Client: My target is ribosome-binding factor A from the Terrabacteria group. Where does my 70-residue minibinder sit on it?

Target: MSVKNERIEKNIVRELSNILLMEAQNVLLKYVSVTKVKVATDLSIATVWYTIMGDDSEVLATKKALEEAKGYLRTELAQRLDLRKTPELRFKHDESLEYGNRIEKILEEIKKD

Starting binder: HHLTKRERYLIKLLRLYREIKKIGKQLNKAVEEPAKYPEKAKYYLRILQKLFEKRLRVILEYMEVIKKLQ

Here is the predicted structure of the unmutated complex.
């Protein structure tokens, strides 16, 4: 929509990624990569697309950990963005990395046999 | 032997996937360095930022290859 919203979206990507890597107590959150953020025109909602590096059980556990951390992440983000209000976070999982994981596991099984 | 276009994209996809894993391991090791060497913390935080940006760039390239395979 606007250059201002694109700057906010990029800042959220950068700051949220830093929080997940550096500040979060749950080690599972280090496996989360934020790939894209879109904010609503009125900044009420930020939709956060993310990917997870891991197998199916690790992905499931990490998704749960991310949703449980949502309030913490919003609070930390609010301290860093200097906005009058911090948008509500809505997370959407991008499953693209799971495809690469499945292919790599297939190749490992071929080597064993 | 000659690879199809699809086979070249699959090879590229696997190469990118493995690079994402490698950078992730580098990030996991580097995350503790600022606490270990506080006088060098600014230097290590700059390295962490660069690794983070590189991983994101490779993930985005990976996602573009996925689109070519669909």
């Amino acid at each position: 929509m606007s250059v201002k919203n694109e700057r906010i979206e990029k800042n959220i990507v950068r700051e949220l990624s830093n929080i997940l890597l550096m500040e979060a107590q749950n080690v599972l959150l280090k496996y989360v990569s934020v790939t894209k953020v879109k904010v609503a025109t009125d900044l009420s909602i930020a939709t956060v697309w993310y990917t997870i590096m891991g197998d199916d059980s690790e992905v499931l556990a990490t998704k749960k950990a991310l949703e449980e951390a949502k309030g913490y992440l919003r609070t930390e983000l609010a301290q860093r963005l200097d906005l009058r209000k911090t948008p509500e976070l809505r997370f959407k999982h991008d499953e693209s990395l799971e495809y690469g994981n499945r292919i790599e596991k297939i190749l490992e099984e071929i080597k064993k046999d | 032997h000659h690879l199809t276009k699809r086979e070249r994209y699959l090879i590229k996809l696997l190469r990118l996937y493995r690079e994402i894993k490698k950078i992730g391991k580098q990030l996991n090791k580097a995350v503790e360095e600022p606490a270990k060497y506080p006088e060098k913390a600014k230097y290590y935080l700059r390295i962490l930022q660069k690794l983070f940006e590189k991983r994101l760039r490779v993930i985005l390239e990976y996602m573009e290859v996925i689109k070519k395979l669909q």

Consultant: Its two helices lie across a surface of target helices, strands and loops. All structures and outcomes here are predicted, and none is measured.

Client: Binder L56, in helix 2, rests against target T35. Does L56F push predicted affinity up or down?

Consultant: Down. The variant has no reliable pose, perhaps because the ring is too bulky beside that threonine.

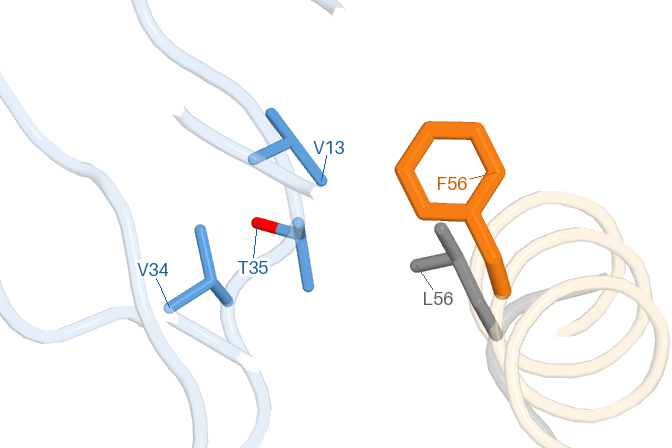
L56F is shown near target V13, V34 and T35, with the old side chain gray, the new one orange and target residues blue. Throughout, dashed lines are the polar contacts of just the one model drawn; the description keeps to bonds found in a majority of the models.

Client: Binder R18, in helix 1, forms a salt bridge with target E104, while binder R55, in helix 2, grazes target K30, V32 and S33. Does R18Y+R55L make the binder stick better?

Consultant: No, predicted binding is far worse, with no dependable pose. Losing the charge pair may contribute, but this trial cannot separate the mutations.

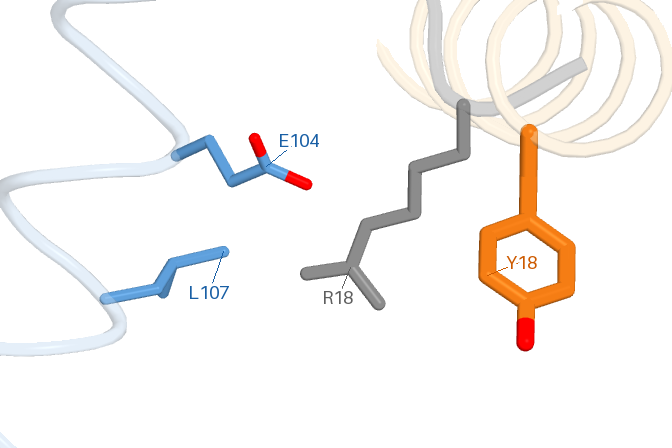
R18Y is overlaid on the earlier pose beside target E104 and L107.

Client: Binder I59, in helix 2, brushes target S33, T35 and T51. Is I59L predicted to strengthen or weaken binding?

Consultant: To weaken it, and the placement becomes uncertain. Size is unchanged, so isoleucine's branching may matter.

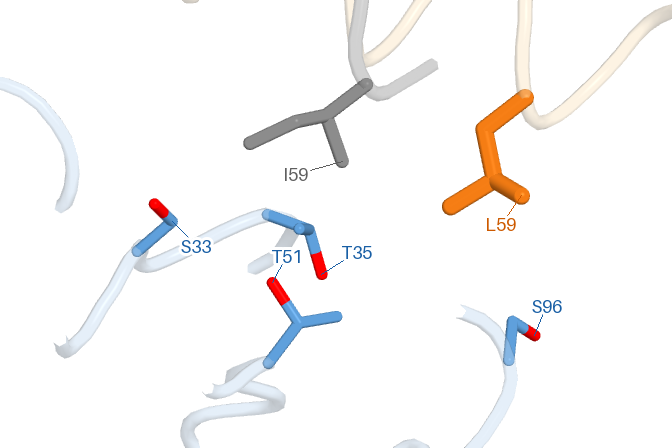
I59L is overlaid on the earlier pose near target S33, T35, T51 and S96.

Client: R18H alone replaces the partner of target E104. Is it better, worse or the same as the working design?

Consultant: Far worse in predicted binding, without a trustworthy pose. Histidine is shorter and mostly neutral, so it probably cannot maintain the salt bridge.

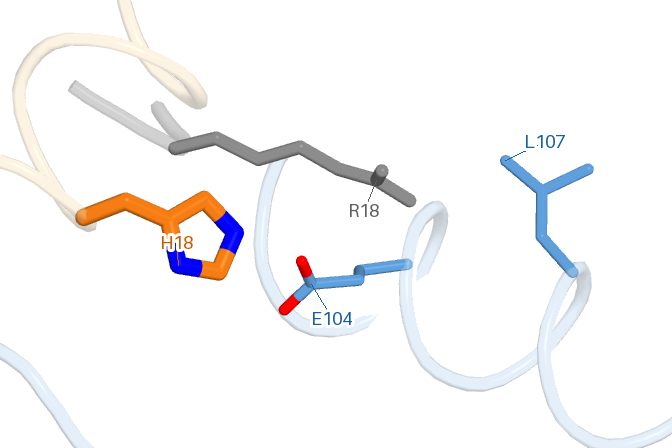
R18H is overlaid on the earlier pose beside target E104 and L107.

Client: Binder V31, in helix 1, sits against target L21. Is binding lost with V31R?

Consultant: No, predicted binding is about the same. Arginine skims target L21, A24 and K30, and may keep its charge in water. The start remains the working design.

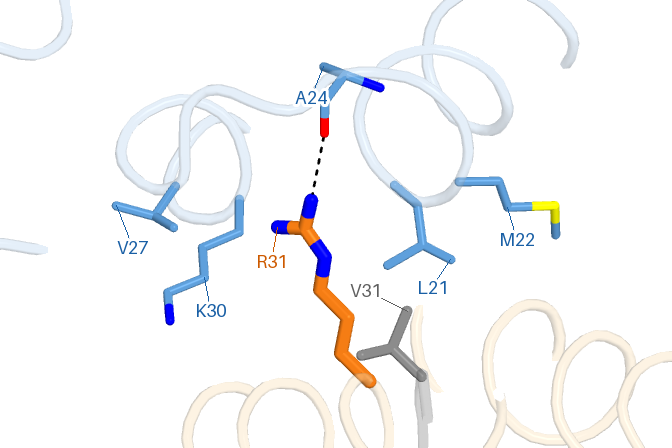
V31R is shown near target L21, A24 and K30.

Client: Binder L27, in helix 1, only grazes target L21. Does L27I move affinity up or down?

Consultant: Far up, by prediction, so it joins the working design. I27 has no stable target contact, but binder N28 gains a hydrogen bond to target K30, and binder V31 meets target A24 and Q25. Binder F52 leaves target S17. The effect seems indirect, perhaps through how the helices settle.

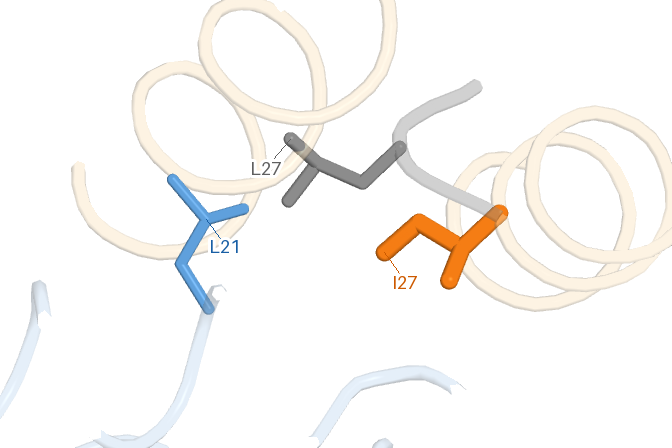
L27I is shown beside target L21.

Client: Binder L13, in helix 1, leans on target Y99. Does L13F improve the hold?

Consultant: No, modelled binding is far worse, and no reliable pose emerges. A rigid ring may crowd a spot that fits leucine.

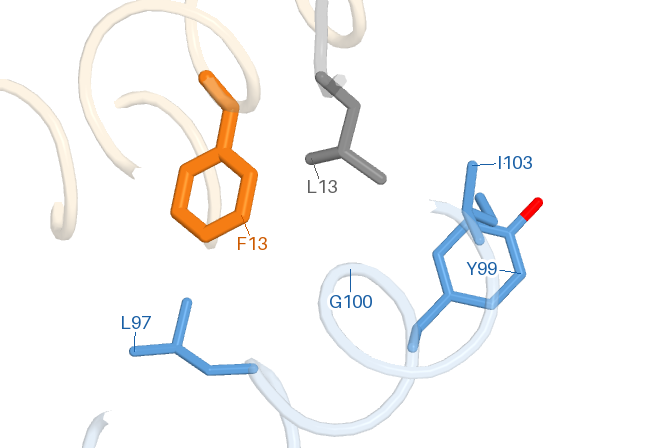
L13F is shown near target L97, Y99, G100 and I103.

Client: Binder L69, near the end of helix 2, has no lasting target contact. Is L69W predicted to strengthen or weaken binding?

Consultant: To weaken it greatly. Tryptophan just reaches target Y99, and binder F52 loses its packing against target A24. These contacts don't explain so large a drop.

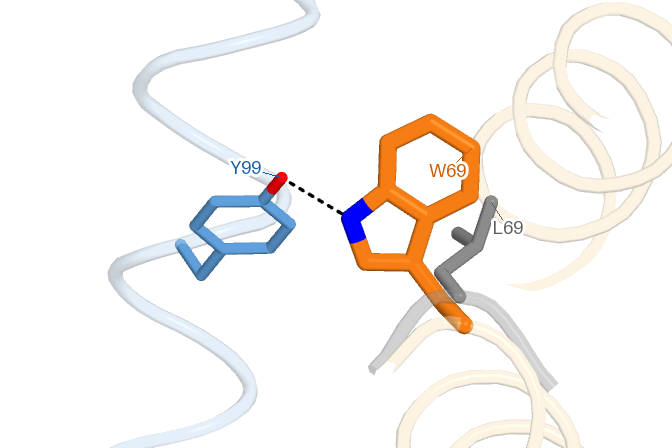
L69W is shown beside target Y99.

Client: In the working design, binder R55 hydrogen-bonds to target S33 and the backbone of target K30 and V32, and lies against target Y31. Is R55K better, worse or the same?

Consultant: Far worse, the predictions say. Lysine keeps only the S33 bond. The contacts that came with L27I vanish too, although binder I27 and V31 gain target L21, and binder M63 gains target D94. Charge alone seems insufficient: arginine's forked tip can donate hydrogen bonds over a wider span.

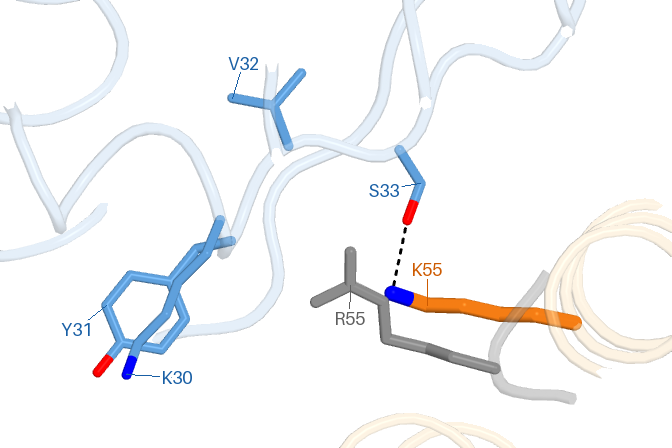
R55K is shown with target K30, Y31, V32 and S33.

Client: Binder F52, in helix 2, covers target L21 and A24. Is binding lost with F52G?

Consultant: Yes, predicted binding declines. Glycine scarcely reaches target L21, and binder V31 and L45 lose packing, though binder L48 and Q49 pick up target M22. Removing the ring probably leaves a gap and loosens the helix.

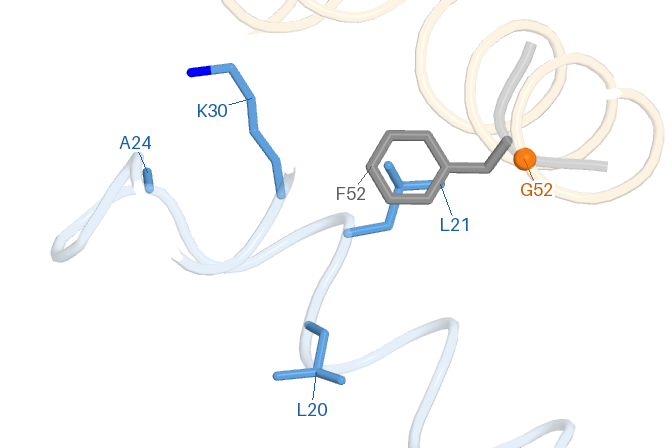
F52G is shown near target L20, L21, A24 and K30.

Client: Binder L48, in helix 2, lightly touches target L21 and A24. Does L48R send affinity up or down?

Consultant: Sharply down, as modelled. Arginine lies against target M22 and binder M63 gains target D94, but binder V31 loses target A24 and Q25, and binder L45 loses target L21. A long, charged side chain may disturb this largely nonpolar patch.

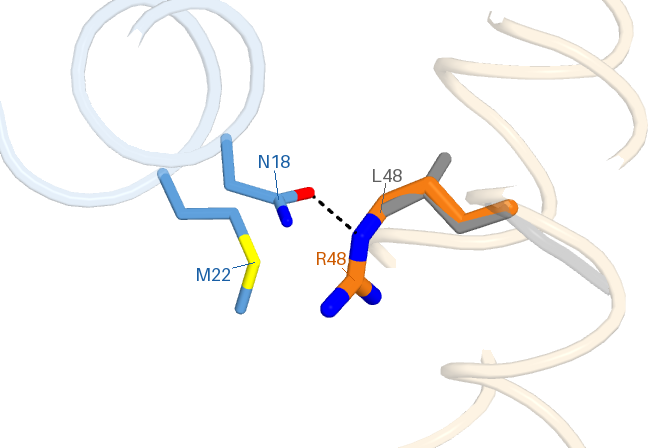
L48R is shown near target N18 and M22, with the old binder overlaid on the new pose.

Client: Binder G24, in helix 1, grazes target Y31, and binder I66, in helix 2, rests on target Y99. Does G24Q+I66Y make the binder stick better?

Consultant: Yes, predicted binding improves, and both enter the working design. Binder Q24 hydrogen-bonds to the backbone of target K30 and packs against target Y31 and M53. Binder Y66 spans target S96 and Y99, while binder N28 trades its hydrogen bond with target K30 for packing. Both larger side chains plausibly fill space, but neither can be credited alone.

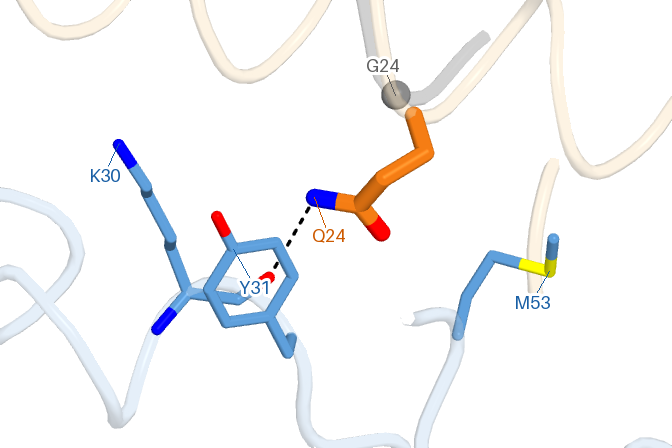
G24Q is shown with target K30, Y31 and M53.

Client: Binder L45, in helix 2, nestles against target L21 and M22. Is L45N predicted to strengthen or weaken binding?

Consultant: To weaken it. Asparagine makes no consistent target contact, though binder L48 now presses on target L21. A small polar amide probably suits these greasy neighbours poorly.

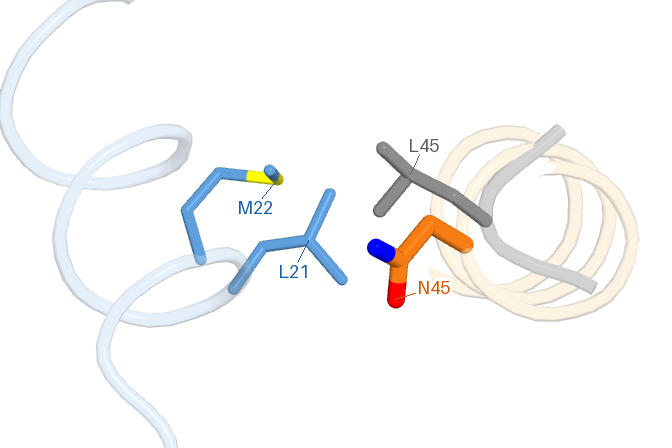
L45N is shown beside target L21 and M22.

Client: Binder Y17, in helix 1, contacts target M53, L97, G100, N101 and E104, hydrogen-bonding to N101. Binder Y62, in helix 2, lies on target S96 and L97 and hydrogen-bonds to the backbone of target S96 and G100. Is Y17S+Y62H better, worse or the same?

Consultant: Far worse in computed binding. Binder S17 only brushes target G100 and N101, and binder H62 retains just target L97. Binder K21 loses target M53 and binder R55 its bond to target S33, despite new packing by R55 and binder I59. Both replacements probably lack reach, though their shares are unclear.

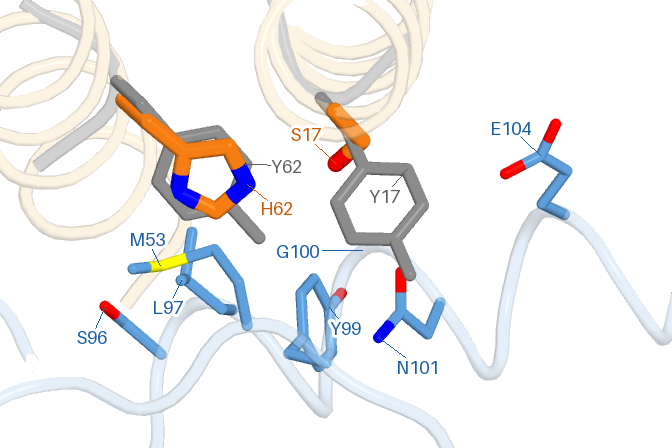
Y17S+Y62H is shown with target M53, S96, L97, G100 and N101.

Client: Binder I59 still skims target S33, T35 and T51, and binder Y62 has those same contacts. Is binding lost with I59Y+Y62L?

Consultant: Yes, predicted binding falls steeply, leaving no credible pose. Leucine lacks the hydrogen-bonding hydroxyl, and tyrosine may crowd position 59. Either or both could be responsible.

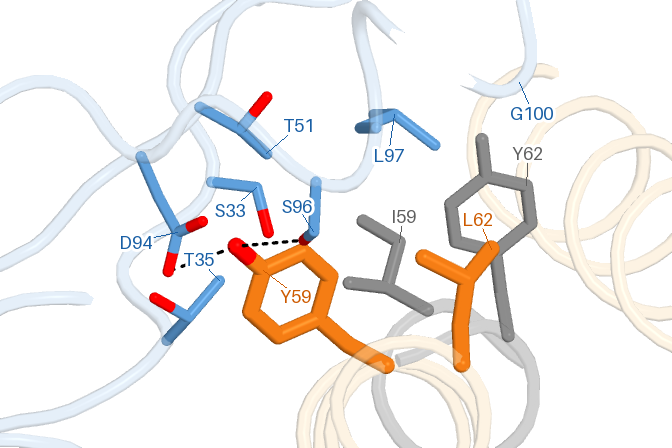
I59Y+Y62L is shown near target S33, T35, T51, S96, L97 and G100.

Client: Y17N alone replaces the ring spanning target M53 and the helix around N101. Does affinity go up or down?

Consultant: Down, by prediction. Asparagine keeps the hydrogen bond to target N101 but packs only against G100. Binder K21 loses target M53 and E104, and binder R55 loses its bond to target S33, though it and binder I59 gain target M53. The ring's broad surface seems to matter beyond its hydrogen bond.

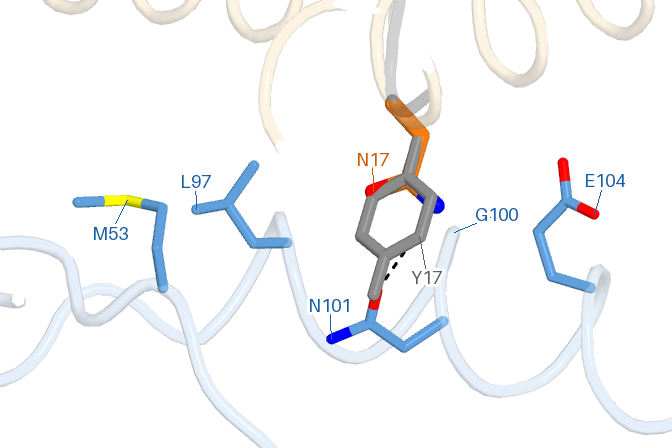
Y17N is shown with target M53, L97, G100, N101 and E104.

Client: Which design ranks best overall?

Consultant: L27I+G24Q+I66Y, which has a confidently modelled interface and far better predicted binding than the start.

Final binder: HHLTKRERYLIKLLRLYREIKKIQKQINKAVEEPAKYPEKAKYYLRILQKLFEKRLRVILEYMEVYKKLQ

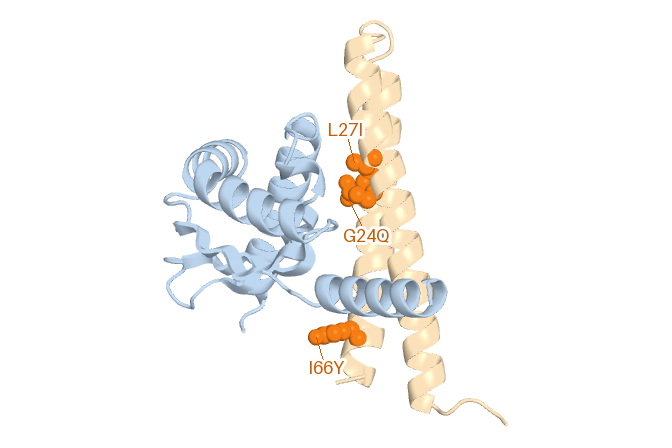
The final complex shows the target in pale blue, the binder in pale orange and side chains changed from the start as orange spheres.

Client: So what does this target want from a binder?

Consultant: Along the target's S96 to E104 stretch, the predictions favor binder Y17 and Y62 for packing and hydrogen bonds, leucine at 13, and positive R18 and K21 facing target E104. Target K30 to S33 appears to want arginine at binder 55. The nonpolar patch at target L21, M22 and A24 suits binder L45, L48 and F52, while binder L56 and I59 fit near target T35.

They also favor binder I27, apparently indirectly, and Q24 with Y66 as a pair. Binder position 31 tolerates arginine. They argue against bulky rings at binder 13, 56 and 69, shrinking 17 or 52, and polar or charged side chains at 45 and 48. Even the conservative R55K and I59L are predicted to cost binding.